User: The target is the C-terminal part of a TonB protein from Salegentibacter, and the binder is a 69-residue minibinder. Where do they meet?

Target: MKKLMFCFFLLIGSFAFAQNDVEVKGNTVTVKEKAPIWPGCESSEDQKKCFNQQLMKHVKNNYKYPRNAEGEFIRGKVVVKMHIDENGKTVVTSVKGDQKPVIAAVENMLKKMPEMKPGTRGGKPTKISYTLPLNL

Starting binder: SREFMRKMRRLVELKEEFDRAEREGRSPEELLKIIDQMFDTILEIMDLISNEEQERAFAQLMYRLFFNQ

Structure prediction before any mutation:
């Protein structure tokens, strides 16, 4: 079960916001949380799927493979931690990996993330966090 | 669905082609062509997913192909 959840989170991006509609315990009102919306996904029937597709397209279109002195790709694995802030901007908090040129290339790609419609909690714009493992 | 499974098989074939091309020392340009095809195939599979079973199968395949247990 935990292995399946780990696999599910690795490339498609399983984000905590997908489960944020959970009832708050006690006598409080259930708080509705909404995920950030990628530009162009506003009318999608499945905004999580649309977000993940747009993120995959973003990586495809904006990641530049670094090369060594012999012209060969420097490949590596990274784990990105980031959030979409209350203004819909991407804030990268860490990029950890085994190859410094891959880390730098991922950071450059993430700088090109578009402004999103921010996520909300109870109708109020709120920070939504993501962990994104990449094998490049 | 038949289309979903066909695209899943194609992704496996592309990954095998990429791994072979990398072992053979083929040029970065040749490798990028295969990478682009893998991205396009992934996006096509995501479009075809219509239920939780397919979503789980795709996630398992992606893990197996790209994270090498």
């Amino acid at each position: 079960m935990k292995k399946l959840m780990f696999c599910f989170f690795l490339l498609i991006g399983s984000f905590a916001f997908a489960q944020n509609d959970v009832e708050v315990k006690g006598n409080t009102v259930t708080v509705k949380e909404k995920a950030p919306i990628w530009p162009g996904c506003e009318s999608s029937e499945d905004q999580k799927k649309c977000f993940n597709q747009q993120l995959m397209k973003h990586v495809k279109n904006n990641y530049k493979y670094p090369r060594n002195a012999e012209g060969e790709f420097i490949r590596g694995k990274v784990v990105v931690k980031m959030h979409i802030d209350e203004n819909g901007k991407t804030v990268v908090t860490s990029v950890k990996g085994d190859q410094k040129p891959v880390i730098a290339a991922v950071e450059n790609m993430l700088k090109k993330m578009p402004e999103m419609k921010p996520g909300t909690r109870g109708g109020k714009p709120t920070k939504i966090s993501y962990t994104l493992p990449l094998n490049l | 669905s038949r289309e979903f499974m066909r695209k899943m098989r194609r992704l496996v074939e592309l990954k095998e082609e990429f791994d072979r091309a990398e072992r053979e020392g083929r040029s970065p340009e040749e490798l990028l062509k295969i990478i682009d095809q893998m991205f396009d195939t992934i996006l096509e599979i995501m479009d075809l997913i219509s239920n939780e079973e397919q979503e789980r199968a795709f996630a398992q395949l992606m893990y197996r192909l790209f994270f090498n247990q």

Advisor: The site spans the target's helical stretch from Lys49 to Lys60, loop residues from Tyr65 to Arg75, and a strand around Pro133 to Asn135. The binder's second helix lies along the helical stretch and loop, its first reaches target Arg75, and its third meets the strand. All structures and outcomes here are computed predictions, not laboratory measurements.

User: Call the best binder so far the parent. What comes of changing its glutamine 54 to asparagine and alanine 59 to glutamine?

Advisor: The modelled interface improves, and both changes enter the parent. Position 54 has no lasting target contact either way, while Gln59 reaches from the third helix to target Ile12, which alanine does not. That reach may help, but neither change is tested alone.

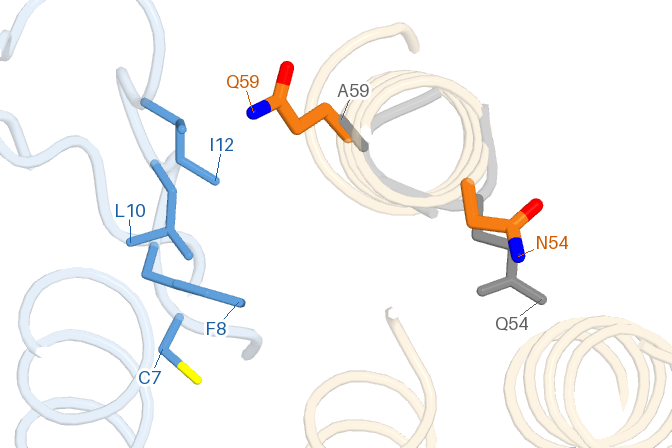
Glutamine 54 to asparagine and alanine 59 to glutamine, with old side chains gray, new ones orange, and target residues, including Leu10 and Ile12, blue. Dashes in these pictures mark polar contacts in a single prediction; the text counts only contacts that most of the models share.

User: How about leucine 32 to isoleucine with phenylalanine 67 to tyrosine?

Advisor: Computed binding goes down, so the parent stays. Binder Ile32 keeps target Phe73 but loses Tyr65. Binder Phe67 rests against target Phe9, Pro133, Leu134 and Asn135, whereas tyrosine only grazes Pro133. Either the altered branching or the added hydroxyl could spoil the fit.

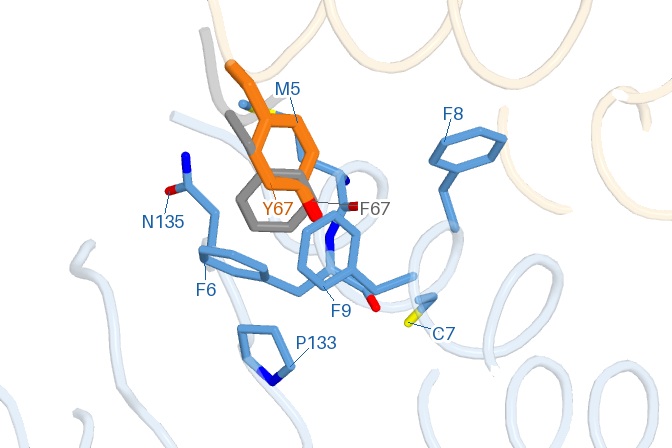
Phenylalanine 67 to tyrosine, with target Phe9, Pro133 and Asn135.

User: And methionine 46 to aspartate with phenylalanine 67 to aspartate?

Advisor: The modelled interface deteriorates sharply, and no reliable arrangement emerges. In the parent, Met46 lies against target Asn52 and Gln53, and Phe67 covers the strand. Short, charged aspartates probably cannot replace that packing.

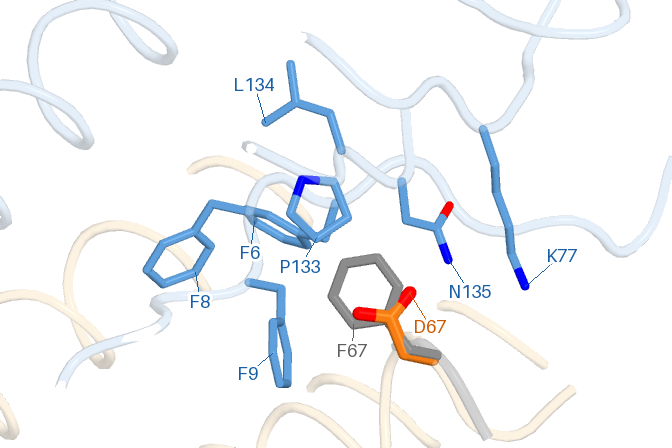
Phenylalanine 67 to aspartate, laid onto the parent's pose, with target Pro133, Leu134 and Asn135.

User: What does a round with glutamate 22 to asparagine and phenylalanine 39 to methionine give?

Advisor: Computed binding goes down steeply. Neutral Asn22 merely brushes target Arg75, where glutamate forms a salt bridge. Binder Met39, in the middle of the second helix, keeps target Met56 and Lys60 but loses Val59. The binder shifts, and a new salt bridge from its Glu55 to target Lys48 does not compensate.

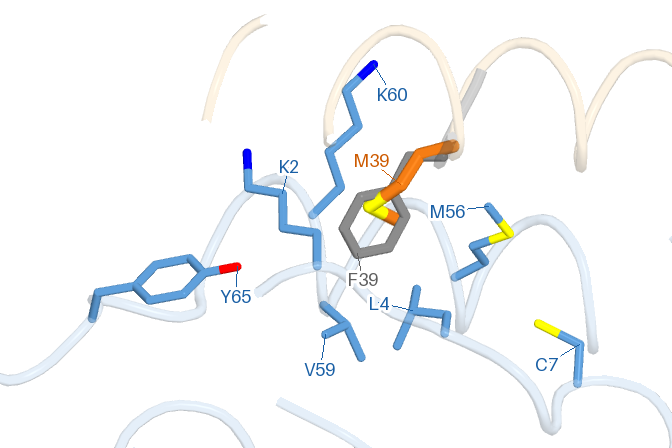
Phenylalanine 39 to methionine, with target Met56, Val59 and Lys60.

User: What about aspartate 40 to glutamine alone?

Advisor: The modelled interface deteriorates greatly, leaving the binder's placement uncertain. The parent's Asp40 forms a salt bridge with target Lys60. Glutamine can hydrogen bond but has no charge, which suggests that the charge pairing matters.

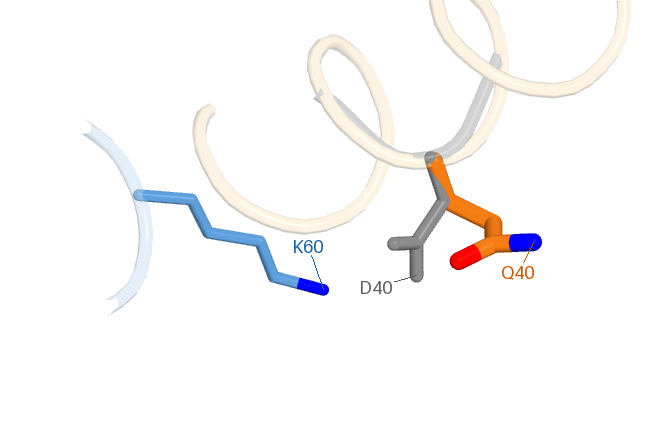
Aspartate 40 to glutamine, laid onto the parent's pose, with target Lys60.

User: Phenylalanine 39 to tryptophan and isoleucine 42 to tryptophan?

Advisor: Computed binding goes far down. Both tryptophans touch target Met56, but position 39 loses target Val59. As the binder moves, its Gln59 gains target Leu10, while its Leu43 and Met46 lose target Met56 and Asn52, respectively. The bulky rings may push neighbouring side chains out of place.

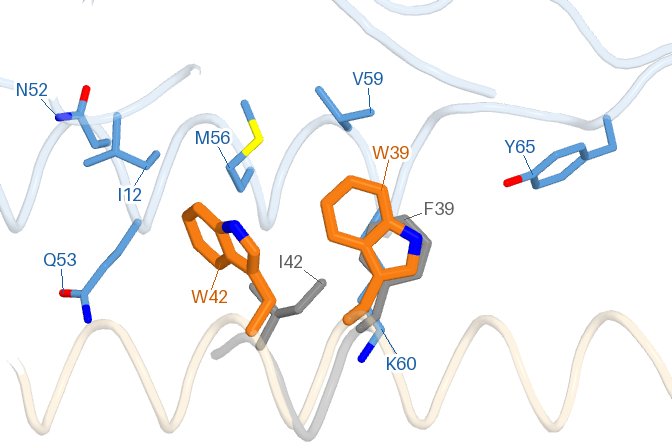
Phenylalanine 39 to tryptophan and isoleucine 42 to tryptophan, with target Asn52, Met56 and Val59.

User: Suppose aspartate 40 to glutamine comes with tyrosine 63 to tryptophan.

Advisor: The modelled interface deteriorates severely, with no dependable pose. The parent's Tyr63, in the third helix, touches target Phe9. Since the change at position 40 does such damage alone, this round says little about tryptophan.

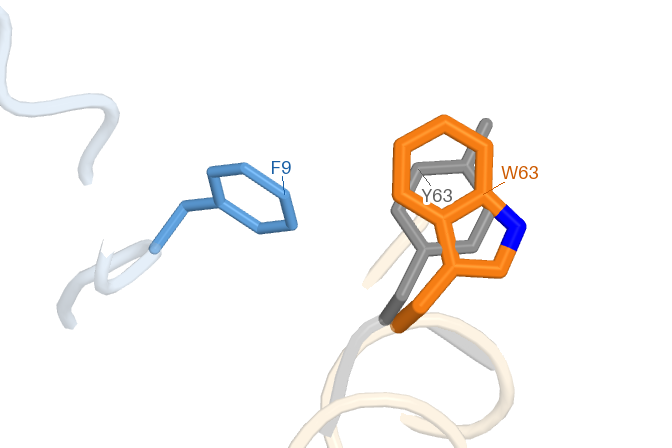
Tyrosine 63 to tryptophan, laid onto the parent's pose, with target Phe9.

User: How do phenylalanine 18 to tyrosine and phenylalanine 39 to glutamate fare?

Advisor: Computed binding goes down markedly, and the pose moves. Binder Phe18 leans on target Arg75, whereas tyrosine only skims target Arg75 and Phe6. Binder Glu39 forms a salt bridge with target Lys60 but gives up Val59, perhaps a poor trade for nonpolar packing.

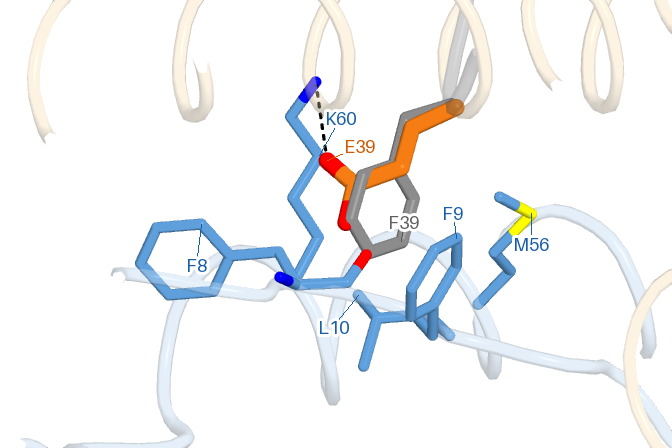
Phenylalanine 39 to glutamate, with the parent laid onto the new pose, beside target Met56 and Lys60.

User: And phenylalanine 39 to lysine with glutamine 69 to tryptophan?

Advisor: The modelled interface deteriorates badly, and the binder cannot be placed with confidence. The parent's terminal Gln69 has no stable target contact. Binder Lys39 is the likelier cause, as it would put a positive charge beside target Met56, Val59 and the like-charged Lys60.

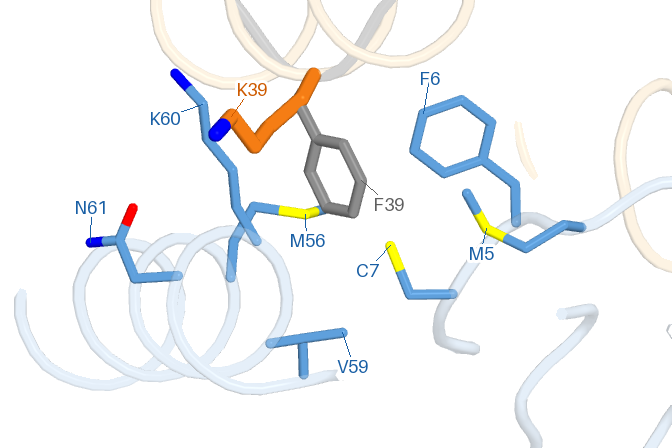
Phenylalanine 39 to lysine, laid onto the parent's pose, with target Met56, Val59 and Lys60.

User: What follows from leucine 32 to tyrosine with phenylalanine 39 to arginine?

Advisor: Computed binding goes down heavily, without a trustworthy pose. Both changes bring polar groups to nonpolar contacts, position 32 facing target Tyr65 and Phe73, and position 39 facing target Met56 and Val59. Either could be responsible.

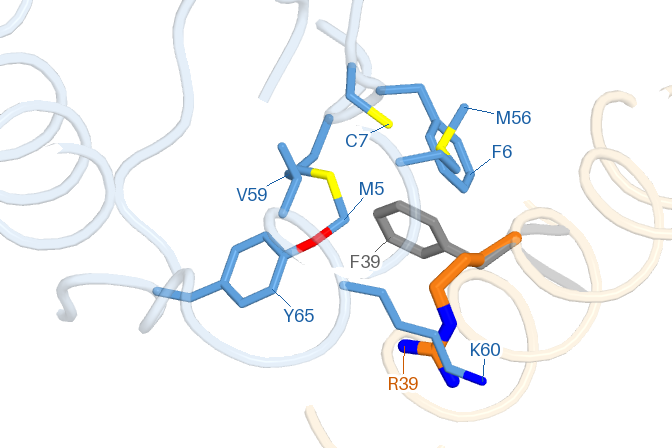
Phenylalanine 39 to arginine, laid onto the parent's pose, with target Met56, Val59 and Lys60.

User: Leucine 32 to phenylalanine by itself?

Advisor: The modelled interface deteriorates sharply, and no clear binding arrangement is predicted. Phenylalanine is hydrophobic too, so the space beside target Tyr65 and Phe73 seems to suit leucine's size and shape better than a rigid ring.

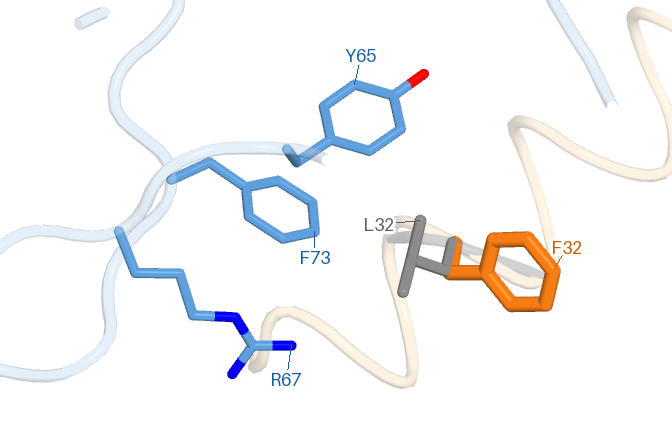
Leucine 32 to phenylalanine, laid onto the parent's pose, with target Tyr65, Arg67 and Phe73.

User: What about valine 12 to alanine?

Advisor: Computed binding goes up, and Ala12 joins the parent. Neither side chain at this first-helix position makes lasting contact with the target. The pose shifts, but the contacts do not explain the gain.

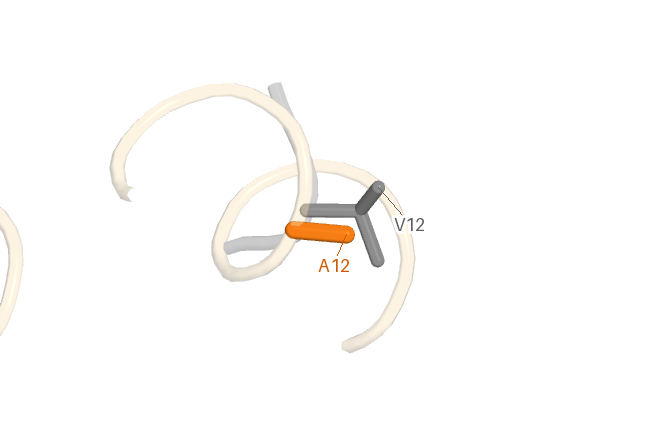
Valine 12 to alanine, with no target residue near enough to draw.

User: And phenylalanine 39 to glutamate alone?

Advisor: The modelled interface deteriorates greatly. Binder Glu39 and Asp36 both gain salt bridges to target Lys60, and position 39 still touches target Met56, but it loses Val59. With the change isolated, it appears that added charge pairing cannot replace the phenyl ring's packing.

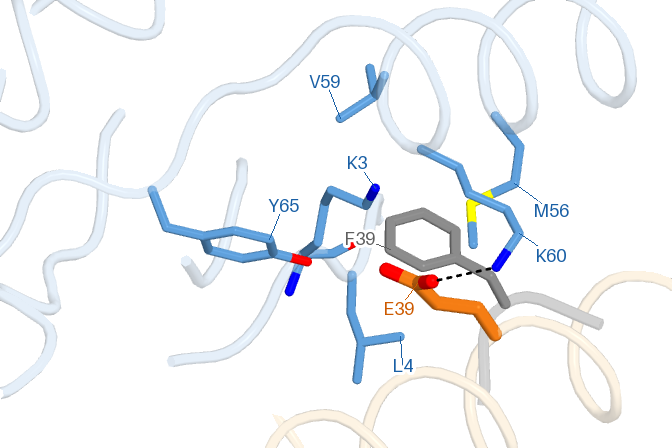
Phenylalanine 39 to glutamate, with target Met56, Val59 and Lys60.

User: How does proline 28 to glutamate fare?

Advisor: Computed binding goes down steeply. Like proline, Glu28 touches target Arg67 and Phe73, and it adds a salt bridge to that arginine. However, the binder shifts and its Leu31 loses target Phe73. Proline's rigidity near the start of the second helix may help position this end.

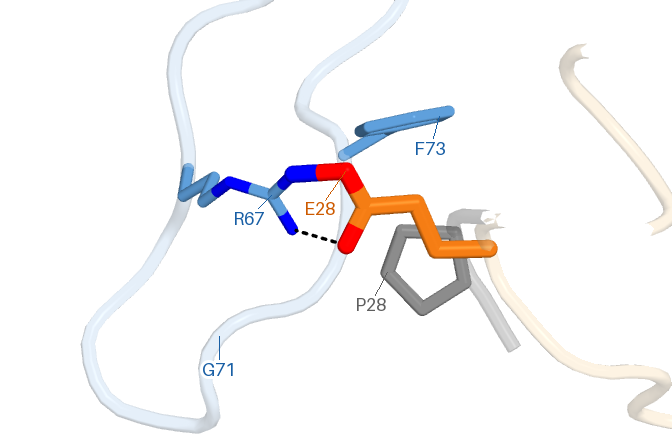
Proline 28 to glutamate, with target Arg67, Gly71 and Phe73.

User: Leucine 31 to arginine with methionine 46 to tryptophan?

Advisor: The modelled interface deteriorates severely. Binder Arg31 keeps target Phe73 and adds a salt bridge to Glu72. Binder Trp46 keeps target Asn52 and Gln53, loses Ile12, and lies against Lys49, hydrogen bonding to that residue's backbone. These contacts do not readily explain so large a loss.

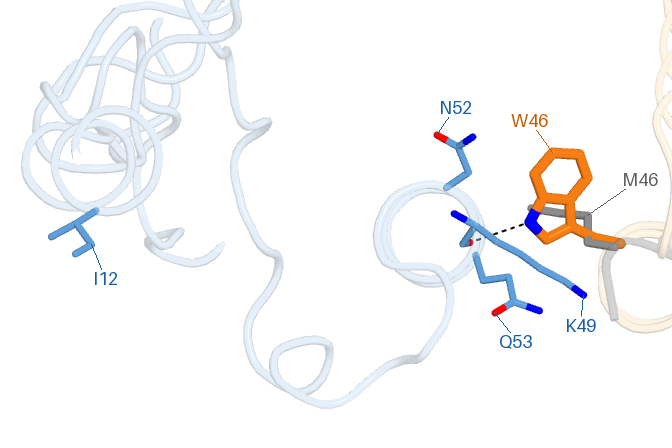
Methionine 46 to tryptophan, with target Ile12, Lys49, Asn52 and Gln53.

User: What does a round with leucine 43 to tryptophan and phenylalanine 66 to alanine give?

Advisor: Computed binding goes far down, and the pose becomes unreliable. The parent's Leu43 nestles among target Gln53, Met56 and Lys57, where tryptophan may be too large. Its Phe66 meets target Asn135 through packing and a backbone hydrogen bond, and alanine would offer less surface there.

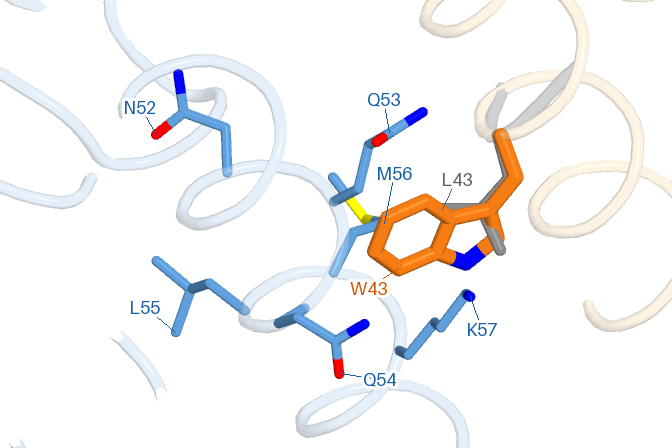
Leucine 43 to tryptophan, laid onto the parent's pose, with target Gln53, Met56 and Lys57.

User: And methionine 38 to leucine with aspartate 47 to glutamate?

Advisor: The modelled interface improves, and the parent takes both changes. Position 38 has no persistent target contact before or after. Binder Glu47 retains the backbone hydrogen bond to target Lys49 and the hydrogen bond to Gln53. The pose adjusts and binder Asp36 gains a salt bridge to target Lys60, which may help, though neither change can be credited alone.

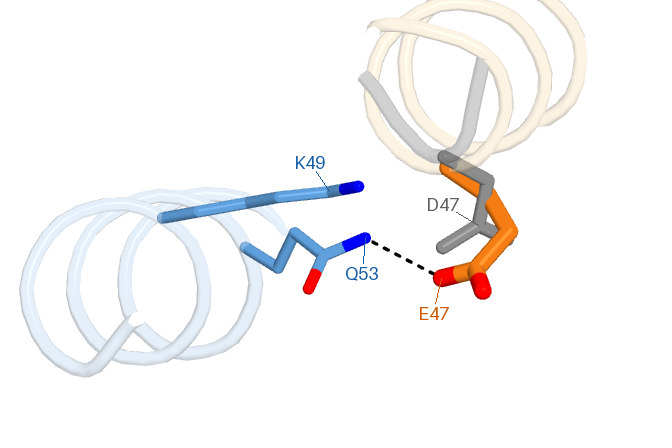
Aspartate 47 to glutamate, with target Lys49 and Gln53.

User: What about arginine 56 to glutamine?

Advisor: Computed binding is essentially unchanged, so the parent keeps its arginine. Neither side chain at this third-helix position engages the target consistently.

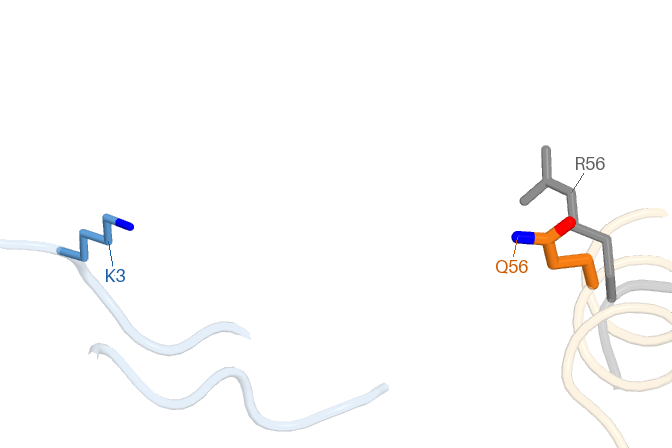
Arginine 56 to glutamine, with target Lys3.

User: Which design is best overall?

Advisor: It combines valine 12 to alanine, methionine 38 to leucine, aspartate 47 to glutamate, glutamine 54 to asparagine and alanine 59 to glutamine. Its modelled interface improves greatly on the start and is predicted with confidence.

Final binder: SREFMRKMRRLAELKEEFDRAEREGRSPEELLKIIDQLFDTILEIMELISNEENERAFQQLMYRLFFNQ

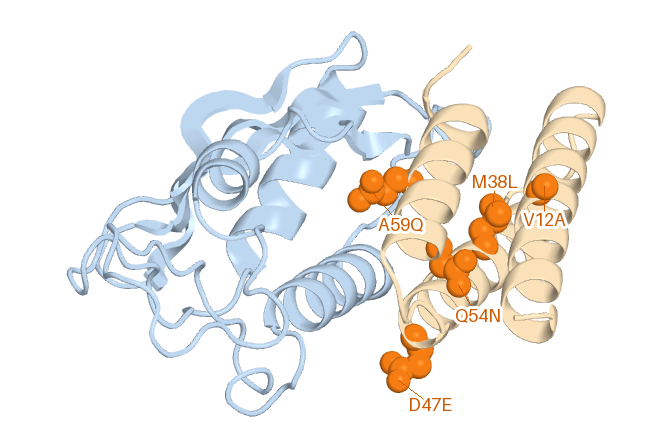
The whole final complex, with the target pale blue, the binder pale orange, and side chains that differ from the start as orange spheres.

User: So what does this target want from a binder?

Advisor: The predictions favor a closely fitted nonpolar face on the binder's second helix. Its Phe39, Ile42 and Leu43 gather around target Met56, with the phenyl ring also reaching Val59, and its Met46 lies against target Asn52 and Gln53. Binder Pro28, Leu31 and Leu32 meet target Phe73, while binder Leu32 and Ile35 touch target Tyr65.

Around that face, they favor acidic binder side chains: Asp40 and Asp36 for target Lys60, Glu22 for target Arg75, and Glu47 for target Gln53. The binder's aromatic Phe18 and Phe67 cover target Arg75 and the strand, respectively, and its backbone hydrogen bonds to target Lys49 and Asn135.

Single changes give the clearest case for keeping binder Pro28, Leu32, Phe39 and Asp40, while the rest is inferred from paired changes or contacts alone. The predictions weigh against crowding the second helix with larger rings, neutralizing Asp40, or trading fitted nonpolar side chains for charged ones, even when a new salt bridge forms.